Client: The target is a putative bacterial peroxiredoxin: MAKFLFVLSRGLEDPTRATRCMQLAHIARQEGHEVSIFLVDDGVVFAKKGMAENVVAPTGDEMNTYMDFLVQGKVPFYV

The starting binder is an antibody Fv: VH: EVQLVQSGAEVKKPGESLKISCKGSGYTFTKSNIHWVRQAPGQRLEWMGSINAGNGEPAYNQKFKDRFVFSLDTSVSTAYLQISSLKAEDTAVYYCARLSSARPNYWGQGTTVTVSS VL: DIQMTQSPSSVSASVGDRVTITCSASQGIYGLLNWYQQKPGKAPKLLIYHANYLKSGVPSRFSGSGSGTDFTLTISSLQPEDFATYYCQYNPDGSKTFGGGTKLEIK

This is the structural model for those sequences.
Amino acid sequence: MAKFLFVLSRGLEDPTRATRCMQLAHIARQEGHEVSIFLVDDGVVFAKKGMAENVVAPTGDEMNTYMDFLVQGKVPFYV
Amino acid sequence: EVQLVQSGAEVKKPGESLKISCKGSGYTFTKSNIHWVRQAPGQRLEWMGSINAGNGEPAYNQKFKDRFVFSLDTSVSTAYLQISSLKAEDTAVYYCARLSSARPNYWGQGTTVTVSS
Amino acid sequence: DIQMTQSPSSVSASVGDRVTITCSASQGIYGLLNWYQQKPGKAPKLLIYHANYLKSGVPSRFSGSGSGTDFTLTISSLQPEDFATYYCQYNPDGSKTFGGGTKLEIK
């Protein structure tokens, strides 16, 4: 078991990075690791409820698919 | 309210083409994916693929990357499924949907397609 | 490609019964599993997302559980309106896979 801090510095302008950050955090947590999220720079926009709504990566992956798991699991989000 | 309204039923012969429309309303059309799902009579639901309504990029299930084309007209908030060289096994109900597991999940009413000689 | 195996293919039950339907994946799916209800002639309706989250407006007699490869939908006390076909769905990056369905019939 390891401890991971996932840092997201991009906001609505970079749906790929935002989605992949949450995806990797979710996978790490599902593999039994401790996970925390740190929102910095433009990424702080996601601290506001609803701001991840309709964030979709070009691959079709939706940010909220992963983010809802992290919120459900009470993963800490730091700003 | 969010709605996805599909074009009406189609009866076709093998070898013909068709184009199913899916008009979205009650939400920002360009901020979501539109997914296409088919269901042959008595069979399971089958994901065909999706299209990103914001940038027009499709993603196809490998099974459906031939003869099936997804497209958009964002000026009228409409997605399209075009099927060419129709075969009898294309007989099914075709759904468009917003398939978000975290957000409200909405389905069109379905378009019944019958392909018979 | 991930295979989703749903069982049983059908179940016969009475109003008030507790029913359990299972869905197994060929590999770990990280909880990316939805449950849908479909009635004849209708589009599917989302019941449960992320394995165990109840969608708003869905009765609390429905519940989901499981992790890894094995997932379960439970209806704690069947009502007449619950007789339908139930599908699990794996919701991965870029693709979706539905289970074969479980038809729940009145005994």
């Amino acid at each position: 078991m390891a401890k991971f801090l996932f840092v997201l510095s991009r906001g609505l302008e970079d749906p790929t990075r935002a989605t992949r950050c949450m995806q990797l955090a979710h996978i790490a947590r599902q593999e039994g690791h401790e996970v925390s999220i740190f929102l910095v720079d433009d990424g702080v926009v996601f601290a506001k409820k609803g701001m991840a709504e309709n964030v979709v990566a070009p691959t079709g992956d939706e940010m909220n698919t992963y983010m809802d798991f992290l919120v459900q699991g009470k993963v800490p989000f730091y700003v | 309210e969010v709605q996805l309204v599909q074009s009406g039923a189609e009866v076709k012969k093998p070898g013909e083409s068709l184009k199913i429309s899916c008009k979205g309303s009650g939400y920002t059309f360009t901020k979501s994916n539109i997914h296409w799902v088919r269901q042959a009579p008595g069979q399971r639901l089958e994901w065909m693929g999706s299209i990103n309504a914001g940038n027009g990029e499709p993603a196809y299930n490998q099974k459906f990357k031939d003869r099936f084309v997804f497209s958009l007209d964002t000026s009228v908030s409409t997605a399209y499924l075009q099927i060419s060289s129709l075969k009898a096994e294309d007989t099914a109900v075709y759904y468009c949907a917003r398939l978000s597991s975290a957000r409200p999940n909405y389905w069109g009413q379905g378009t019944t397609v019958t392909v018979s000689s | 490609d991930i295979q989703m195996t749903q069982s049983p293919s059908s179940v016969s039950a009475s109003v008030g019964d507790r029913v359990t339907i299972t869905c197994s994946a060929s590999q770990g799916i990280y909880g990316l599993l939805n449950w849908y209800q479909q009635k004849p002639g209708k589009a599917p309706k989302l019941l449960i997302y992320h394995a165990n989250y109840l969608k708003s407006g869905v009765p609390s007699r429905f519940s989901g559980s499981g992790s890894g490869t094995d997932f379960t939908l439970t209806i704690s006390s069947l009502q007449p309106e619950d007789f339908a076909t139930y599908y699990c769905q794996y919701n991965p990056d870029g693709s979706k896979t539905f289970g074969g369905g479980t038809k729940l019939e009145i005994k």

Where do they meet?

Consultant: On a helical surface that includes the target's Gln23, His26, Thr65, Tyr66, Asp68, Phe69 and Gln72, and a neighboring loop running from Asn54 to Glu62. HC and LC mark the binder's heavy and light chains, each numbered sequentially, and unprefixed residues are the target's. All structures and binding effects here are computed, and none has been tested experimentally. Each mutant is built on and compared with the incumbent, the best design so far.

Client: HC Ala59, in CDR-H2, makes no steady target contact. If the binder carried HC Ala59Tyr, would binding get stronger?

Consultant: Yes, it is predicted to get much stronger, and this mutant becomes the incumbent. The tyrosine lies against Thr59 and Gly60 and hydrogen-bonds to the Thr59 backbone. It probably bridges a gap that alanine is too short to cross.

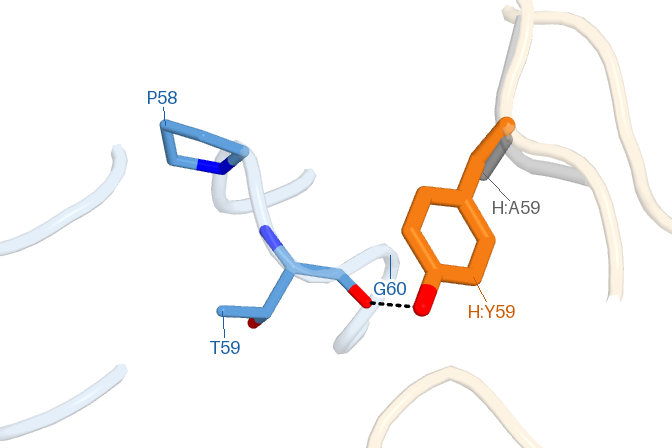
HC Ala59Tyr beside Pro58, Thr59 and Gly60, with the old side chain gray, the new one orange and target residues blue. Here and below, any dashes link polar atoms that lie close in one sampled model; the discussion ignores those that don't recur across predictions.

Client: LC Tyr30, in CDR-L1, touches Ile27 and Gln30, and its backbone hydrogen-bonds to His26. Will LC Tyr30Thr engage the target more strongly?

Consultant: No, about as strongly in the prediction, so the incumbent stays. Threonine gives up Ile27 but touches His26 and Gln30 and hydrogen-bonds to His26, while LC Leu32 gains Thr65 and Tyr66. The ring seems dispensable here.

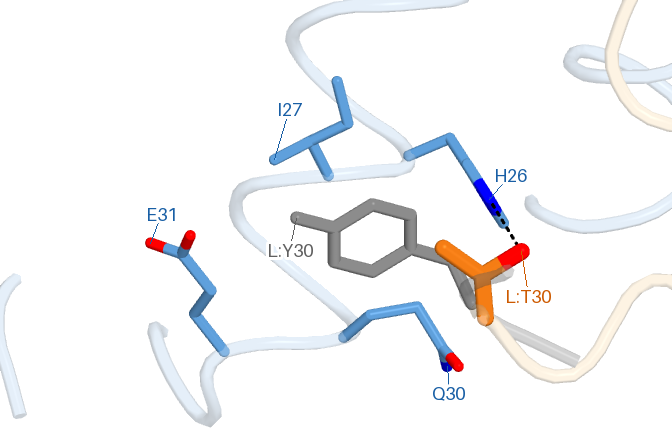
LC Tyr30Thr with His26, Ile27 and Gln30.

Client: LC Leu32, in the same loop, rests against His26 and Phe69. Does LC Leu32Phe push affinity up or down?

Consultant: Predicted affinity goes sharply down. No reliable bound structure emerges, so I can only guess that a rigid ring fits poorly where the branched leucine sits.

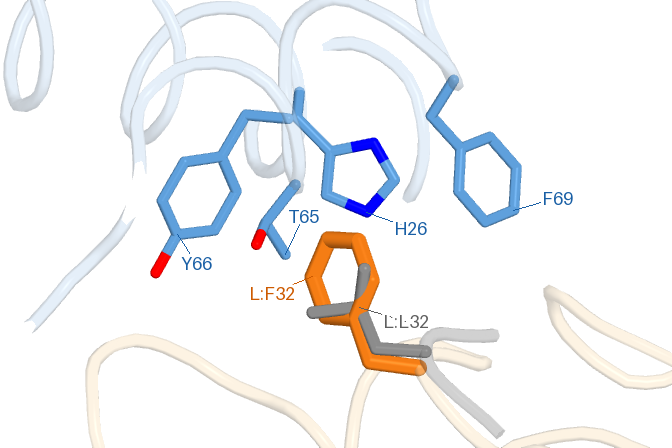
LC Leu32Phe laid onto the incumbent's pose, with His26, Thr65, Tyr66 and Phe69.

Client: Suppose someone swapped in LC Leu32Asn at that same contact with His26 and Phe69. Would that be an upgrade?

Consultant: No, a large predicted downgrade, again without a trustworthy pose. Asparagine is near leucine in size but polar, which suggests this aromatic patch also needs a hydrophobic partner.

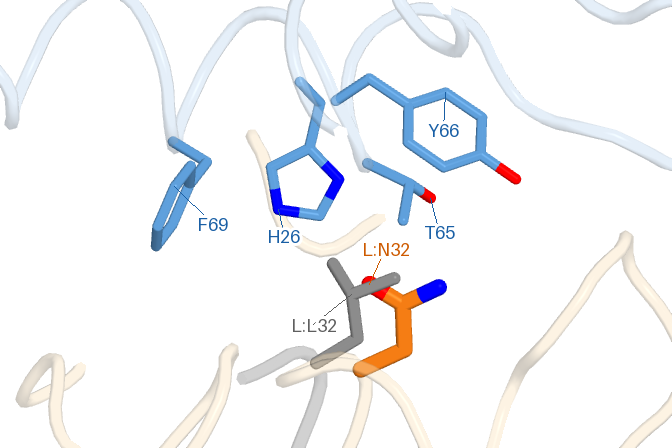
LC Leu32Asn with His26, Thr65, Tyr66 and Phe69.

Client: HC Leu99, in CDR-H3, only grazes Glu62. Say what HC Leu99Gly does to the interaction.

Consultant: It loosens the modeled interaction greatly. Glycine makes no lasting contact, and although LC Leu32 gains Tyr66, HC Ser32 loses its backbone hydrogen bond to Asn54 and HC Arg103 its salt bridge with Glu53. The leucine may hold the surrounding loops in shape.

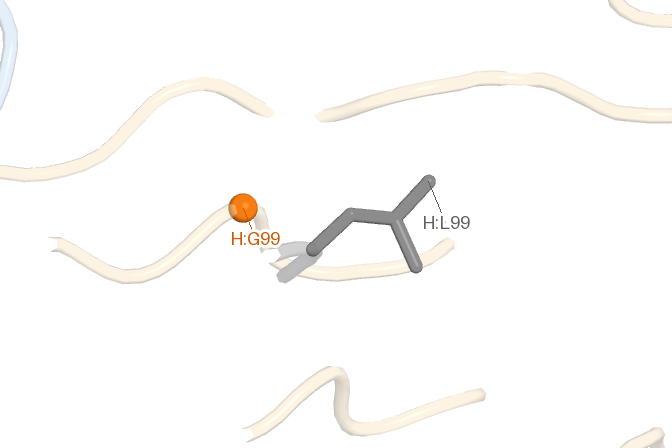
HC Leu99Gly, with no target residue near enough to draw.

Client: HC Tyr59 covers Thr59 and Gly60 and bonds to the Thr59 backbone. Does HC Tyr59Met improve recognition?

Consultant: No, predicted recognition worsens badly. Methionine finds no stable contact, and HC Asn52 loses its hydrogen bonds to Asn54. Length alone seems insufficient without tyrosine's flat ring and hydroxyl.

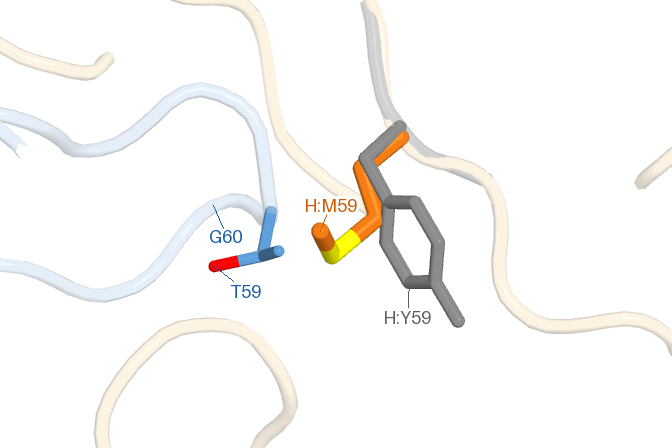
HC Tyr59Met with Thr59 and Gly60.

Client: If the binder carried LC Leu32Lys, replacing the leucine against His26 and Phe69, would binding get stronger?

Consultant: No, it is expected to weaken severely, and the complex cannot be modeled with confidence. Burying a charge against those rings is probably costly.

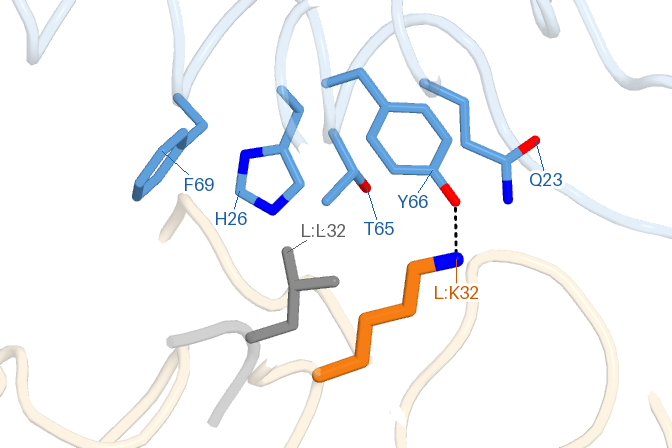
LC Leu32Lys with His26, Thr65, Tyr66 and Phe69.

Client: In the incumbent, HC Asn33 of CDR-H1 touches and hydrogen-bonds to Glu62. Will HC Asn33Lys engage the target more strongly?

Consultant: No, less strongly by prediction. Lysine just brushes Gly60 instead of pairing with Glu62, and the binder shifts. CDR-H3 gains contacts with Glu62, Asn64 and Thr65, but HC His35 loses its hydrogen bond to Glu62, and HC Ser32 and HC Asn52 each lose one to Asn54. Lysine is probably too long for this spot.

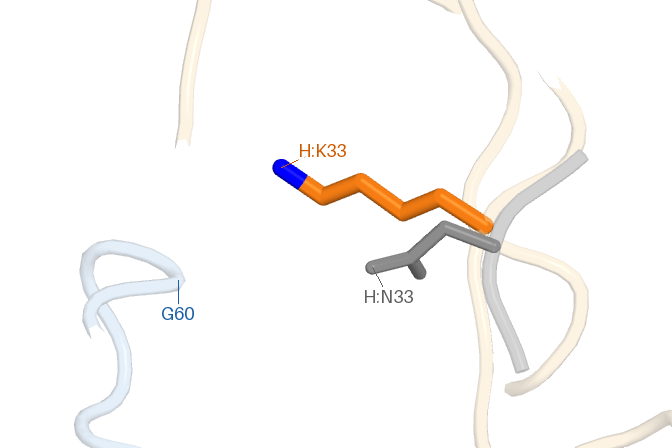
HC Asn33Lys with Gly60.

Client: HC Gly54, in CDR-H2, scarcely meets the target's Asn54, while HC Tyr59 holds Thr59 and Gly60. I'd welcome your opinion on whether HC Gly54Glu + HC Tyr59Trp pushes affinity up or down.

Consultant: Far down, as computed, with no dependable pose. Glutamate adds negative charge near an acidic region, and tryptophan is bulkier than tyrosine and lacks its hydroxyl. Either could be responsible.

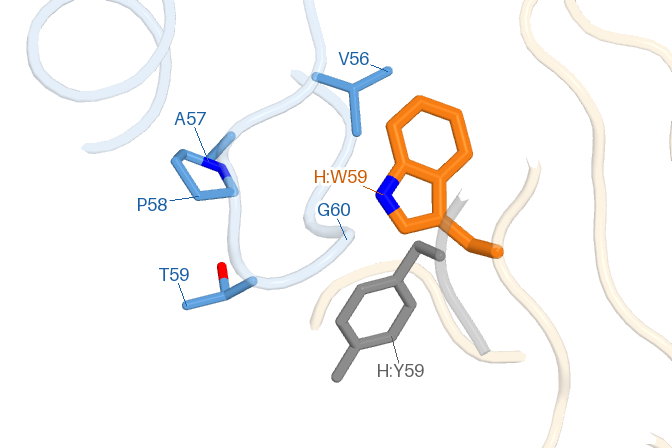
HC Tyr59Trp with Val56, Pro58, Thr59 and Gly60.

Client: LC Tyr30 contacts His26, Ile27 and Gln30, and LC Gly31 lightly touches Gln30 and Phe69. Suppose someone swapped in LC Tyr30His + LC Gly31Ile. An upgrade?

Consultant: No, a steep predicted downgrade, and the binder's placement becomes uncertain. Isoleucine may crowd a space that only glycine fits, but the histidine could also contribute.

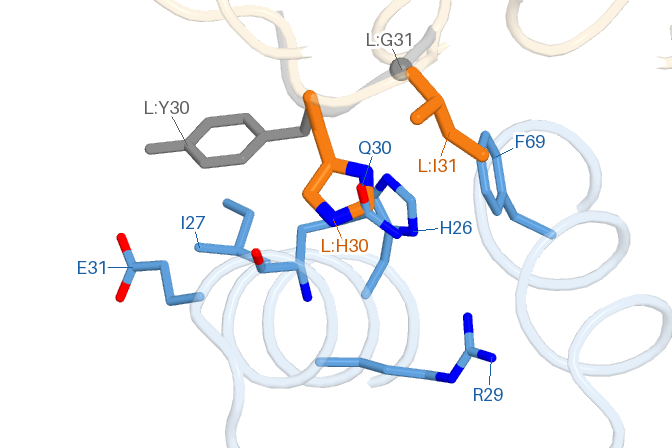
LC Tyr30His + LC Gly31Ile laid onto the incumbent's pose, with His26, Ile27, Gln30 and Phe69.

Client: HC Arg103, in CDR-H3, forms a salt bridge with Glu53, and LC Gly31 skims Gln30 and Phe69. Say what HC Arg103His + LC Gly31Asp does to the interaction.

Consultant: It loosens it drastically in the model, leaving no credible pose. Histidine is shorter than arginine and mostly neutral, so it probably cannot keep the salt bridge, while aspartate adds bulk and charge near Phe69. Their effects cannot be separated.

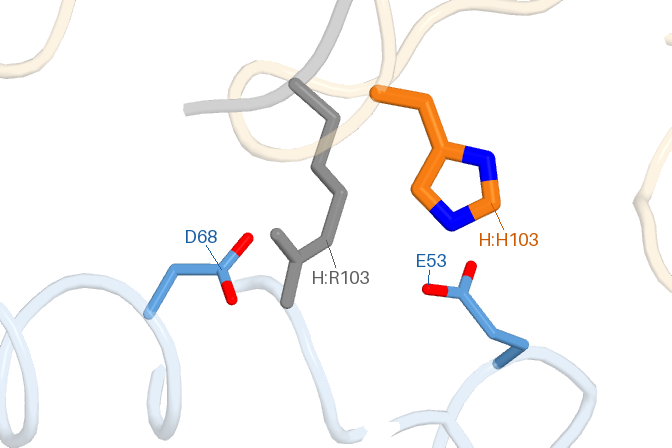
HC Arg103His laid onto the incumbent's pose, with Glu53 and Asp68.

Client: Does LC Tyr30Ile, replacing the tyrosine that meets His26, Ile27 and Gln30, confer improved recognition?

Consultant: No, modeled recognition worsens. Isoleucine keeps only Ile27, though LC Leu32 gains Tyr66 and LC Tyr53 gains Phe69. Tyrosine and threonine both retain the His26 hydrogen bond and the Gln30 contact, so those likely matter more than hydrophobic contact with Ile27.

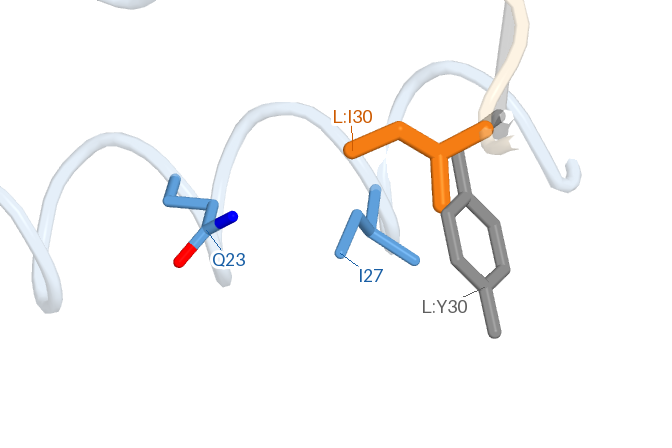
LC Tyr30Ile with Gln23 and Ile27.

Client: HC Tyr59 sits on Thr59 and Gly60, with LC Gly31 just reaching Gln30 and Phe69. If the binder carried HC Tyr59Glu + LC Gly31Tyr, would binding get stronger?

Consultant: No, it is predicted to be far weaker, with no convincing bound structure. Glutamate removes a useful ring and brings charge toward an acidic loop, and the new tyrosine may clash with the helices. Neither can be singled out.

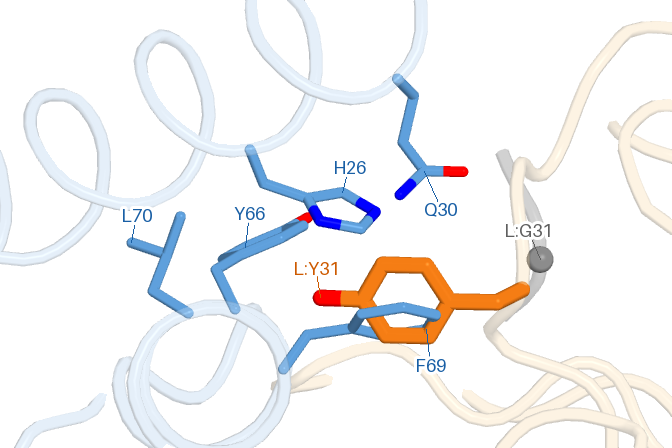
LC Gly31Tyr laid onto the incumbent's pose, with His26, Gln30, Tyr66 and Phe69.

Client: LC Asp93, in CDR-L3, lies against the likewise negative Asp61 and makes a backbone hydrogen bond to it. Will LC Asp93Asn engage the target more strongly?

Consultant: Yes, more strongly in the prediction, and this is the new incumbent. Asparagine keeps both contacts with Asp61. Elsewhere, HC Asn33 gains contact with Asn54, while HC Ser32 loses its bond there. The likely benefit is removing charge repulsion while preserving shape.

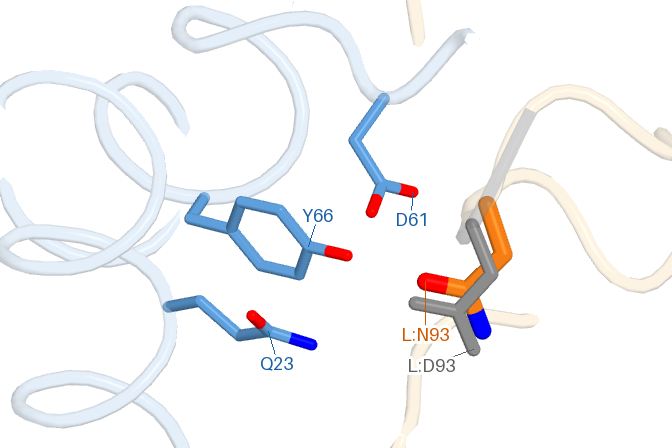
LC Asp93Asn with Gln23, Asp61 and Tyr66.

Client: HC Asn33 now touches Asn54 and hydrogen-bonds to Glu62. On this incumbent, does HC Asn33Lys push affinity up or down?

Consultant: Down, by a large predicted margin. Lysine has no steady partner, and the binder shifts again. HC Ser100 and HC Ser101 gain hydrogen bonds to Glu62, but HC His35 loses its own, and HC Thr30 and HC Asn52 each lose one to Asn54. A nearby acid apparently cannot compensate for poor fit.

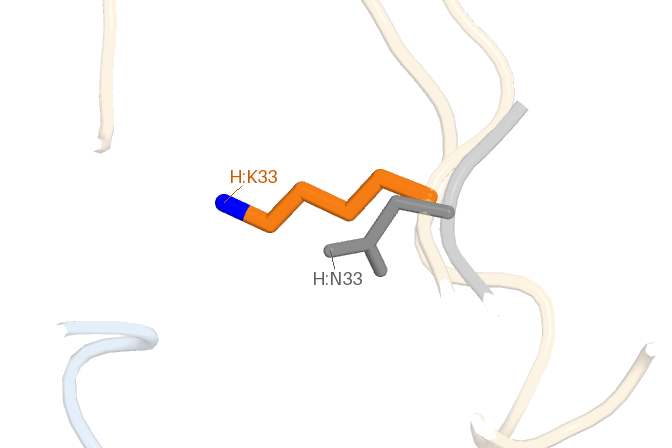
HC Asn33Lys, with no target residue close enough to show.

Client: LC Leu32 now contacts His26, Tyr66 and Phe69, and LC Tyr53, in CDR-L2, rests on Gln72. Would swapping in LC Leu32Tyr + LC Tyr53Phe be an upgrade?

Consultant: No, a major predicted downgrade. The tyrosine keeps leucine's partners, adds Thr65 and hydrogen-bonds to His26, the phenylalanine keeps Gln72, and LC Lys96 gains a salt bridge with Glu62. However, LC Tyr30 loses its His26 bond and HC Arg103 its packing against Asp68. These contacts hardly explain so large a drop. A ring at LC 32 may fit poorly, but the lost hydroxyl at LC 53 could matter too.

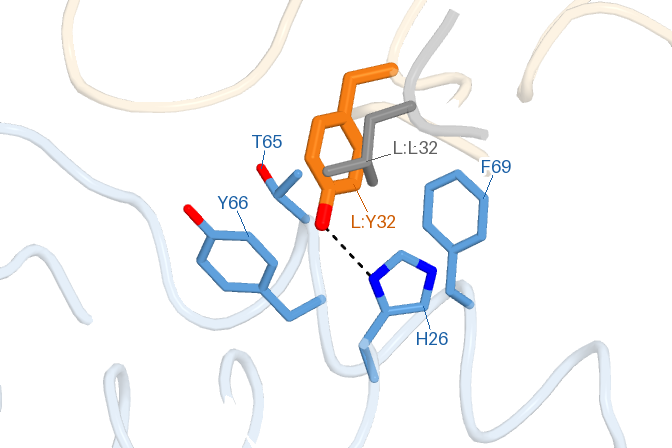
LC Leu32Tyr with His26, Thr65, Tyr66 and Phe69.

Client: HC Arg103 now forms salt bridges with Glu53 and Asp68 and leans on the latter. LC Pro92, in CDR-L3, touches Tyr66. Say what HC Arg103Lys + LC Pro92Tyr does to the interaction.

Consultant: It tightens the predicted interaction, making this mutant the incumbent. Lysine keeps only the Asp68 salt bridge, and the tyrosine still meets Tyr66. LC Asn93 gains hydrogen bonds to Gln23 and Tyr66, and LC Leu32 reaches Thr65. Replacing proline may let CDR-L3 settle better, but neither replacement can be credited alone.

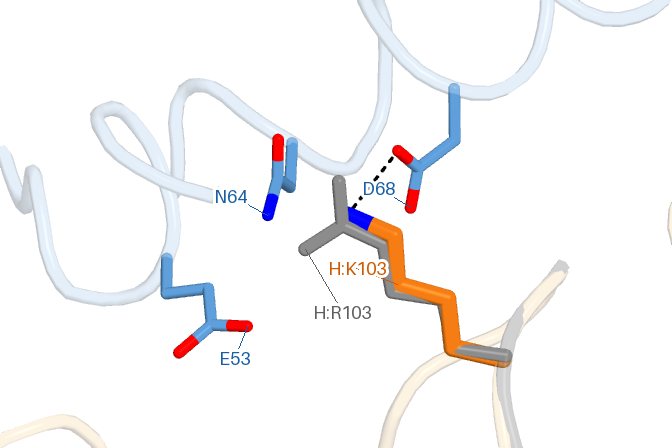
HC Arg103Lys with Glu53, Asn64 and Asp68.

Client: Which design comes out best overall?

Consultant: That one, carrying HC Ala59Tyr + HC Arg103Lys + LC Pro92Tyr + LC Asp93Asn. It is predicted to bind far better than the start, through a confidently modeled interface.

Its sequence is: VH: EVQLVQSGAEVKKPGESLKISCKGSGYTFTKSNIHWVRQAPGQRLEWMGSINAGNGEPYYNQKFKDRFVFSLDTSVSTAYLQISSLKAEDTAVYYCARLSSAKPNYWGQGTTVTVSS VL: DIQMTQSPSSVSASVGDRVTITCSASQGIYGLLNWYQQKPGKAPKLLIYHANYLKSGVPSRFSGSGSGTDFTLTISSLQPEDFATYYCQYNYNGSKTFGGGTKLEIK

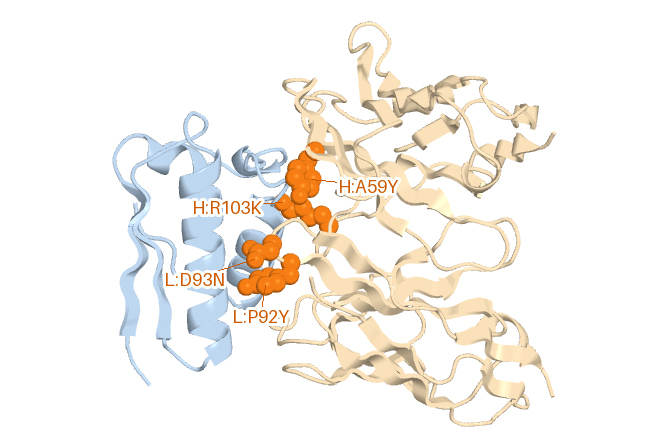
The whole final complex, with the target pale blue, the binder pale orange and side chains that differ from the start as orange spheres.

Client: So what does this target want from a binder?

Consultant: Along the target's loop, the predictions favor tyrosine at HC 59 against Thr59 and Gly60, and compact polar groups, HC Asn33, HC His35 and HC Asn52, bonding to Glu62 and Asn54. Beside Asp61, they favor a neutral amide at LC 93.

On the helices, they favor leucine at LC 32 against His26 and Phe69, tyrosine or threonine at LC 30 bonding to His26, and a long positive side chain at HC 103 for Asp68. LC Tyr92 meets Tyr66, though its benefit appears only together with HC Lys103. LC Tyr49, LC His50 and LC Tyr53 surround Gln72, but none is tested alone.

The predictions disfavor lysine at HC 33, aromatic, polar or charged replacements at LC 32, and negative charge facing Asp61. They also favor keeping two residues that make little contact: HC Leu99, a likely loop support, and, less certainly, LC Gly31, whose replacements all fare badly but always come paired with another change.